The target was a carrier domain-containing protein from Candidatus Gottesmanbacteria.

Target sequence: MNNLGSIKNIISEQFGVSDNIIEPDAKLASDLNLTQLEIIDILTILSRKLKFALPDNIDIESIKSVSDIQNLIEENSEDL

Starting nanobody (both chains numbered sequentially): QVQLVESGGGSVQAGGSLRLSCAASGQTSDIRVMGWFRQAPGKEREGVAALHTGYDFKYYADSVKGRFTVSLDNAKNTVYLQMNSLKPEDTALYYCAALVVFESGNGKLQGYIYWGQGTQVTVSA

Co-folded model of the target and the binder:
Amino acid sequence: MNNLGSIKNIISEQFGVSDNIIEPDAKLASDLNLTQLEIIDILTILSRKLKFALPDNIDIESIKSVSDIQNLIEENSEDL
Amino acid sequence: QVQLVESGGGSVQAGGSLRLSCAASGQTSDIRVMGWFRQAPGKEREGVAALHTGYDFKYYADSVKGRFTVSLDNAKNTVYLQMNSLKPEDTALYYCAALVVFESGNGKLQGYIYWGQGTQVTVSA
């Protein structure tokens, strides 16, 4: 959960989504109204800010919720 | 303001190849992501392939992995979709899309999606 604040900041700043609905179980498309292009941009920004590597051939369709982003960060970070 | 113009659609037999192009013009320096979507009759629009213009990150839908390749010519602001081993299920109207991010009037960053007109791809059995 230590990366939730960064995820919330990027989603709210970049795409105008209210902080209070950005919770781990929130669905990126249906709850936050984010398109696949917006999800790609968010993941790229997070990778730069939090200094983790995005996997080659990532399956964006598997990234459906805020908790999926958290798991992606944890799985690809050296010291989380 | 960004304009997107697709080309390269057409009809091919199954197993064939097509290459789609999407040329961006206007305020192209603010484009963050470019990609391809498709919509078959009676189905929802689905993402096919995309790339981030600033970093080495590419996305492919599972249904097209190993068959389609997205690429960018930054000098021409043009994204390409190379479609190999085409199947009848790939028949759809293919749209180029671009995510543009810029500062709004209140100092916050704002994202907008621009769409092309679409180019038809038809794959016959």
């Amino acid at each position: 959960m230590n990366n939730l604040g960064s995820i919330k900041n990027i989603i709210s700043e970049q795409f105008g989504v209210s902080d209070n609905i950005i919770e781990p179980d929130a669905k990126l498309a249906s709850d936050l109204n984010l398109t696949q292009l917006e999800i790609i941009d968010i993941l790229t920004i997070l990778s730069r800010k939090l200094k983790f590597a995005l996997p080659d051939n990532i399956d964006i369709e598997s990234i459906k919720s805020v908790s999926d982003i958290q798991n992606l960060i944890e799985e690809n970070s050296e010291d989380l | 303001q960004v304009q997107l113009v697709e080309s390269g659609g057409g009809s091919v037999q199954a197993g064939g190849s097509l290459r789609l192009s999407c040329a961006a013009s206007g305020q192209t320096s603010d484009i963050r992501v470019m990609g391809w979507f498709r919509q078959a009759p009676g189905k929802e629009r689905e993402g096919v392939a995309a790339l981030h213009t600033g970093y080495d990150f590419k996305y492919y839908a599972d249904s097209v992995k190993g068959r389609f390749t997205v690429s960018l010519d930054n000098a021409k602001n043009t994204v390409y979709l190379q479609m190999n081993s085409l199947k009848p299920e790939d028949t759809a109207l293919y749209y180029c899309a671009a995510l543009v991010v810029f500062e709004s009037g209140n100092g916050k960053l704002q994202g907008y999606i621009y769409w092309g007109q679409g180019t038809q791809v038809t794959v016959s059995a």

All structures and binding effects here were inferred by computation, not observed.

Trial 1 was F57→Y in the binder's CDR2, where the phenylalanine rested on target L54. Think of it as a neutral mutation for predicted binding. The tyrosine kept L54 and reached target T44, while binder R32 lost its hydrogen bond to target Q14. The added hydroxyl seemed to bring no net benefit, and the starting nanobody remained the working design.

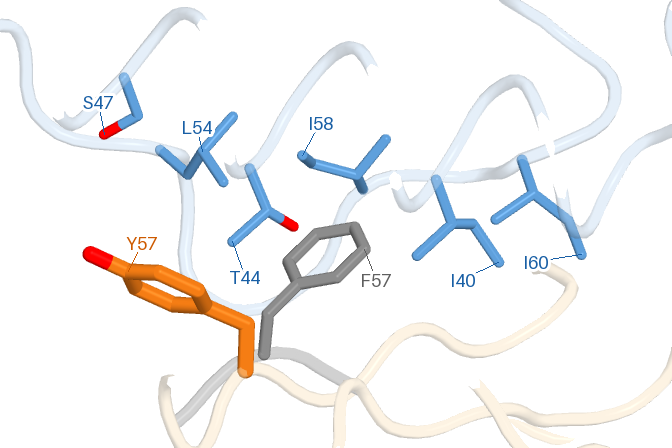
F57→Y, with the old side chain gray, the new one orange, and target residues including T44 and L54 blue. In every panel, a dashed line is a polar contact in that particular model; the text counts only contacts that most of the models share.

Trial 2 made three CDR2 mutations, H52→Y/Y55→H/K58→D. H52 had hydrogen-bonded to target D41 and touched T44, Y55 had lain against target T44 and R48 with a hydrogen bond to the latter, and K58 had grazed target I58. With these in place, predicted binding fell sharply. No reliable complex emerged, so the cause could not be traced, and all three were dropped.

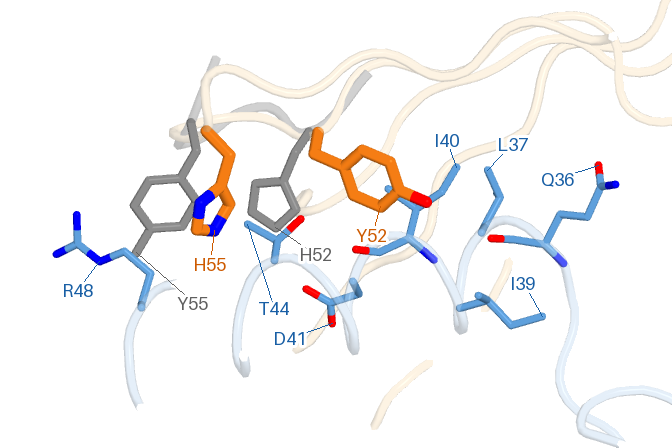
H52→Y/Y55→H overlaid on the earlier pose, with target D41, T44 and R48.

Trial 3 changed only that tyrosine beside target T44 and R48, as Y55→R. Applied to the working design, it yielded a far looser binder in the prediction, with no dependable pose, and was discarded. It probably traded useful ring packing for repulsion between two arginines.

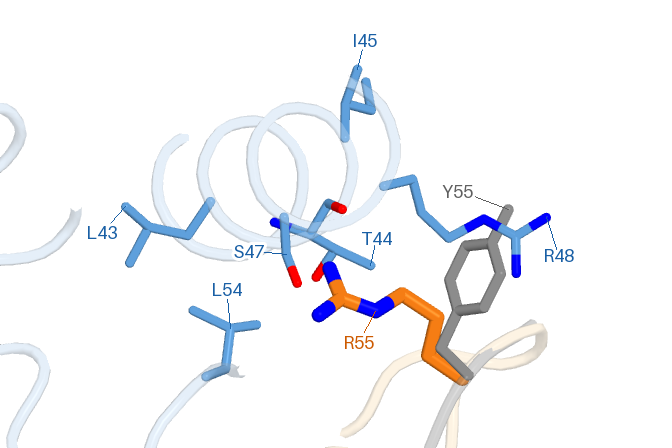
Y55→R overlaid on the earlier pose, with target T44 and R48.

Trial 4 was L109→K in CDR3, where the leucine leaned on target Q14. The L109→K form was predicted to grip the target more tightly and became the working design. Lysine kept the Q14 contact, although binder Y55 lost its hydrogen bond to target R48. A positive charge may have suited this acidic target, whose E13 lay nearby, but no salt bridge appeared.

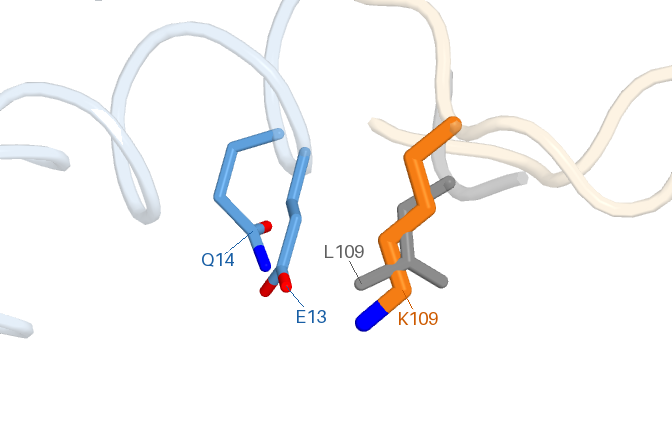
L109→K with target E13 and Q14.

Trial 5 combined V33→I/F57→Y/V101→T, one in each CDR. V33 had sat against target L37, I40 and D41, F57 against I40 and L54, and V101 had brushed Q14, F15 and D41. Against the target, the variant was predicted to perform worse than the working design, and it was set aside. Both I33 and Y57 lacked the target I40 contact, T101 stayed marginal, and binder R32 lost its bond to target Q14. Since F57→Y had been neutral earlier, the other two were likelier causes.

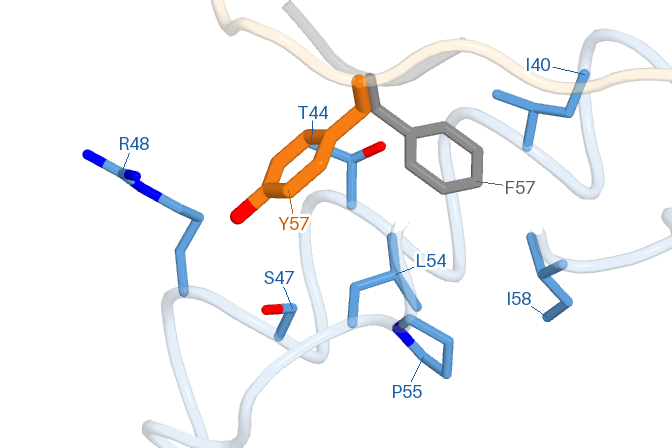
F57→Y with target I40, T44 and L54.

Trial 6 paired Y59→K/L99→F. In CDR2, Y59 had covered target I40 and I60, and in CDR3, L99 had nestled among target F15, L37, E38 and D41. Think of the pair as a large downgrade to predicted binding. It gave no trustworthy pose and was not kept. A charge against two isoleucines or a rigid ring in the leucine's place could each have been responsible.

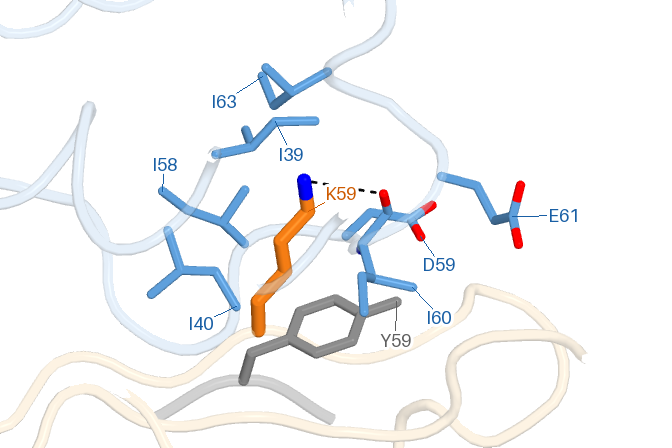
Y59→K with target I40, I58 and I60.

Trial 7 was V33→Y/K109→Y, replacing the valine on target L37, I40 and D41 and the lysine on target Q14. With both tyrosines in place, expected binding dropped steeply, and the working design stayed. The complex could not be modelled with confidence. Crowding at binder position 33 and the lost charge at 109 were both plausible reasons.

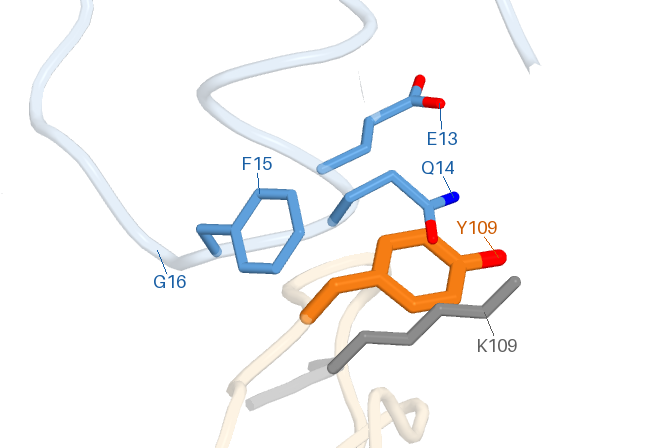
K109→Y overlaid on the earlier pose, with target E13 and Q14.

Trial 8 isolated V33→I, at the same CDR1 site facing target L37, I40 and D41. It yielded a looser predicted binder and was dropped. Isoleucine retained only D41, while binder R32 lost its bond to target Q14 and binder L99 lost target F15. One extra carbon apparently shifted a snug fit, which could also account for trial 5.

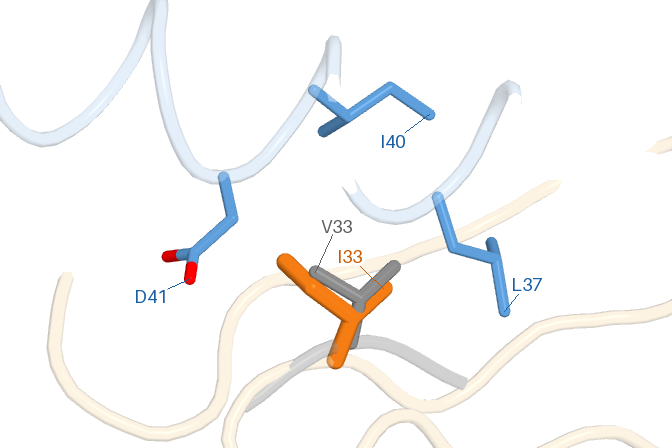
V33→I with target L37, I40 and D41.

Trial 9 was F57→L/L99→M. F57 had touched target I40 and L54, and L99 had touched target F15, L37, E38 and D41. This form was predicted to grip the target about as tightly, so the working design was unchanged. Methionine preserved all the leucine's partners, and L57 met target T44 and L54. Flexible hydrophobic side chains seemed adequate at both sites.

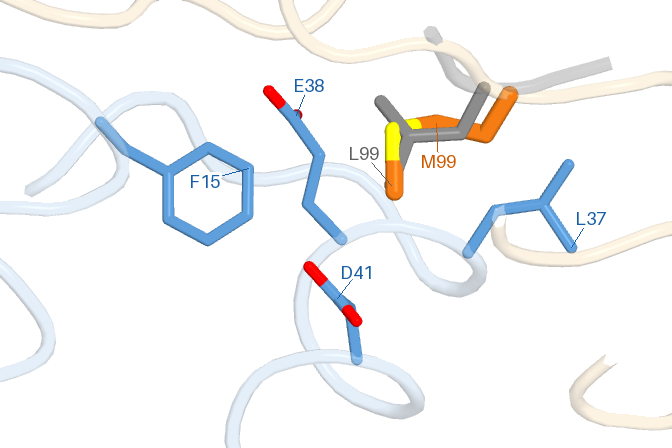
L99→M with target F15, L37, E38 and D41.

Trial 10 made R32→K/F57→I/I113→V. In CDR1, R32 had formed a salt bridge with target D41 and a hydrogen bond to Q14. F57 had lain on target I40 and L54, and I113, in CDR3, on target L37. The variant performed on par with the working design in the prediction and was not adopted. K32 only skimmed D41, I57 kept L54, and V113 added target T35. The salt bridge therefore looked dispensable, unless gains elsewhere masked its loss.

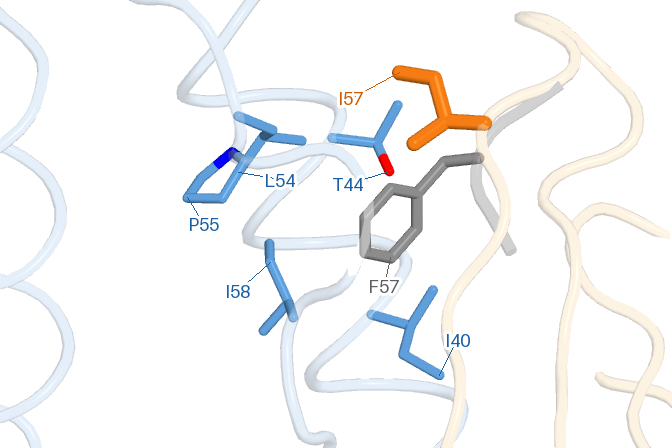
F57→I with target I40, T44 and L54.

Trial 11 was R32→N/Y112→K, changing the arginine that engaged target D41 and Q14 and a CDR3 tyrosine with no lasting target contact. Think of these as an upgrade to predicted binding, and both entered the working design. N32 packed against D41 and hydrogen-bonded to it, while K112 remained out of contact. A short amide may have fitted the aspartate well, or the new lysine may have attracted the acidic target from a distance. The two were not tested separately.

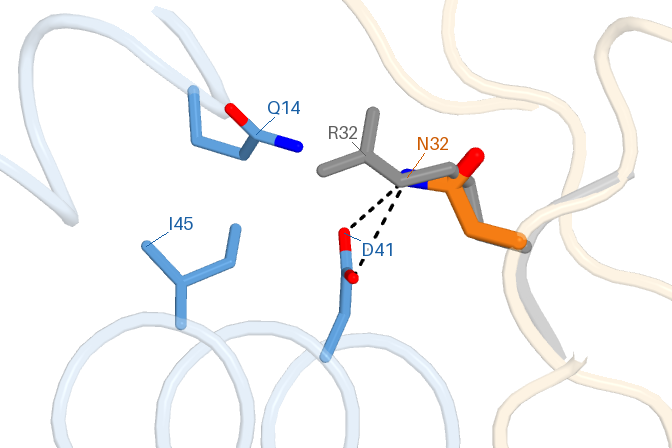
R32→N with target Q14 and D41.

Trial 12 combined N32→Y/F57→L/G111→L. N32 had bonded to target D41, F57 had rested on target L54, and G111, in CDR3, had barely reached target F15 and E38. With these in place, computed binding fell a long way, no credible pose was found, and none was kept. Leucine at 57 had been tolerated before, so added bulk at binder position 32 or 111 was the likelier problem.

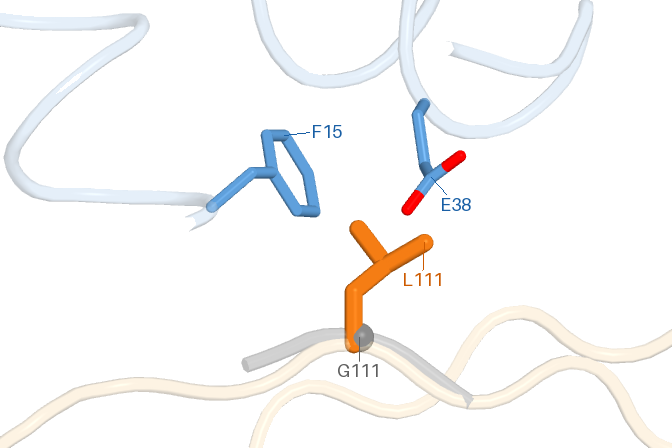
G111→L overlaid on the earlier pose, with target F15 and E38.

Trial 13 was Y59→F/L99→Y. Y59 had spanned target I40, I58 and I60, and L99 had target F15, L37, E38 and D41 around it. The pair yielded a much looser predicted binder and was discarded. Both new rings kept those partners, though binder V101 lost target F15. The contacts did little to explain so large a drop, but as in trial 6, an aromatic at binder position 99 was a suspect.

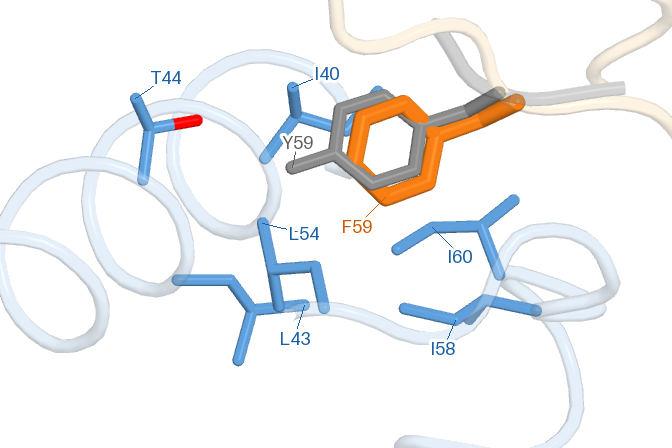
Y59→F with target I40, I58 and I60.

Trial 14 made L99→G alone, removing the side chain between target F15, L37, E38 and D41. The glycine form was predicted to grip far less tightly, had no reliable pose, and was dropped. It probably left a cavity in the interface and made CDR3 more flexible.

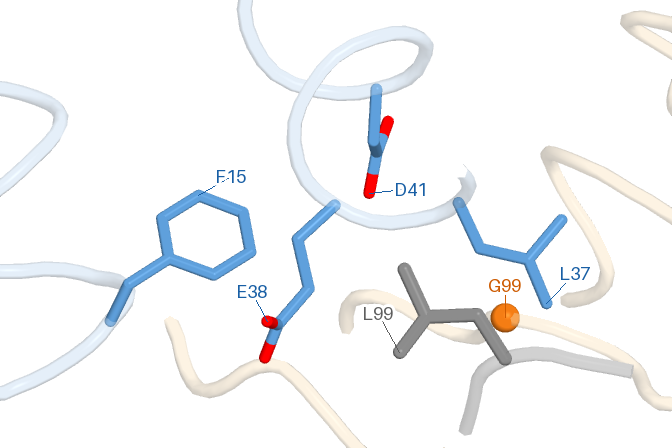
L99→G with target F15, L37, E38 and D41.

Trial 15 was Y59→M/L99→M/V101→Q. Y59 had covered target I40, I58 and I60, L99 had met target F15, L37, E38 and D41, and V101 had also touched F15. The variant was predicted to perform worse than the working design, which was retained. M59 kept the isoleucines and Q101 gained a hydrogen bond to target D41, but neither M99 nor Q101 packed against F15. The new bond may not have repaid that lost hydrophobic contact.

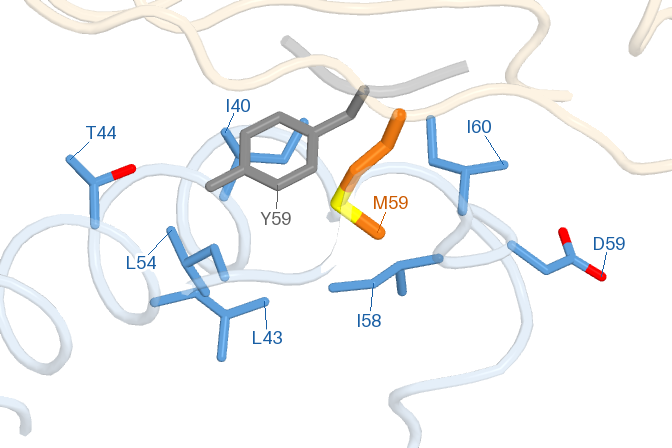
Y59→M with target I40, I58 and I60.

Trial 16 was K109→F. The lysine had leaned on target Q14, with its backbone hydrogen-bonded to those of target E13 and G16. Think of this as a major downgrade to expected binding, and one that was not carried forward. Phenylalanine kept Q14 but lost both backbone bonds, suggesting that the loop sat differently with a bulky, uncharged residue.

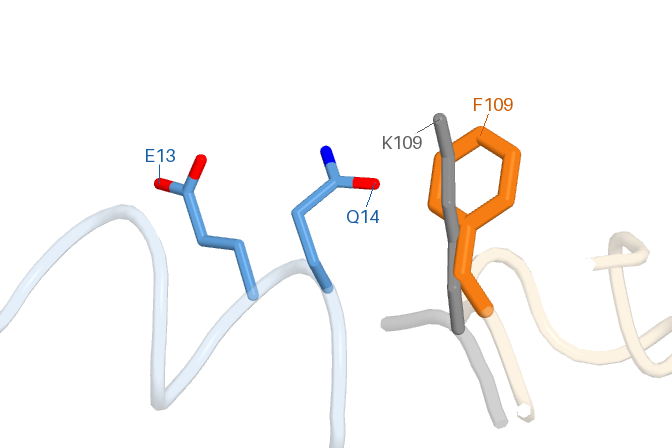
K109→F with target E13 and Q14.

Trial 17, K109→L, restored the starting residue at this site beside target E13, Q14 and G16. With leucine back, predicted binding fell heavily, so lysine stayed. The bond to E13 and the contact with Q14 survived, but the G16 bond vanished and binder V101 lost target F15. Together with trials 4, 7 and 16, this suggested that this polar patch preferred a flexible, positive side chain to a hydrophobic one.

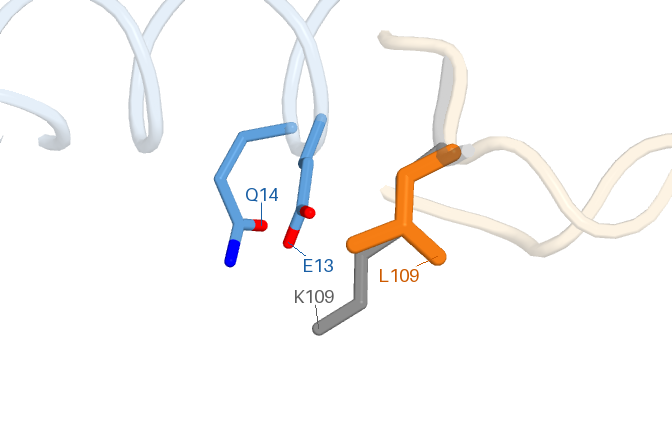
K109→L with target E13 and Q14.

Trial 18 made H52→S/K58→T/I113→D. H52 had hydrogen-bonded to target D41 and packed on it and T44, K58 had held no persistent contact, and I113 had lain on target T35 and L37. The set yielded a tighter predicted binder and became the working design. S52 only grazed T44, T58 stayed clear of the target, and binder V33 lost target L37. D113 kept both partners and added a hydrogen bond to T35, despite the like charge of target E38 nearby. That bond or the extra room at binder position 52 may have helped, but neither was isolated.

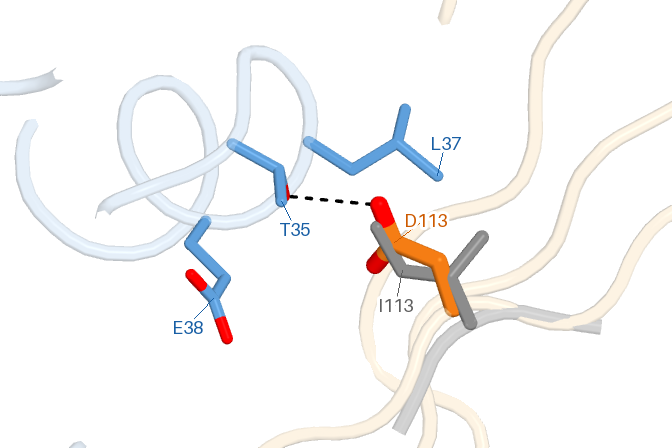
I113→D with target T35, L37 and E38.

The best design overall carried R32→N/H52→S/K58→T/L109→K/Y112→K/I113→D. It had a confidently modelled interface and was predicted to bind far better than the start.

Final sequence: QVQLVESGGGSVQAGGSLRLSCAASGQTSDINVMGWFRQAPGKEREGVAALSTGYDFTYYADSVKGRFTVSLDNAKNTVYLQMNSLKPEDTALYYCAALVVFESGNGKKQGKDYWGQGTQVTVSA

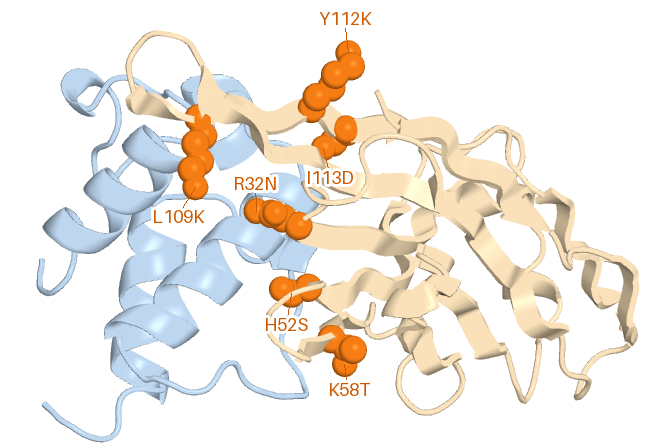
The final complex, with the target pale blue, the binder pale orange, and side chains that differ from the start as orange spheres.

The predictions favored an interface centred on target F15, L37, I40 and D41. On the binder, this called for valine at 33 and a medium aliphatic residue at 99, preferably leucine, with V101 also covering target F15. Binder Y55 against target T44 and R48, and Y59 against target I60, were best left alone, while position 57 accepted several hydrophobic side chains on target L54.

Around that core, the predictions favored polar residues, most clearly lysine at binder position 109 beside target E13, Q14 and G16. Binder N32 bonding to target D41, D113 bonding to target T35, and a small S52 also belonged to improved designs, though only in combination with other mutations. The binder changes to avoid were arginine at 55, enlargement at 33, glycine and probably aromatics at 99, and hydrophobic residues at 109.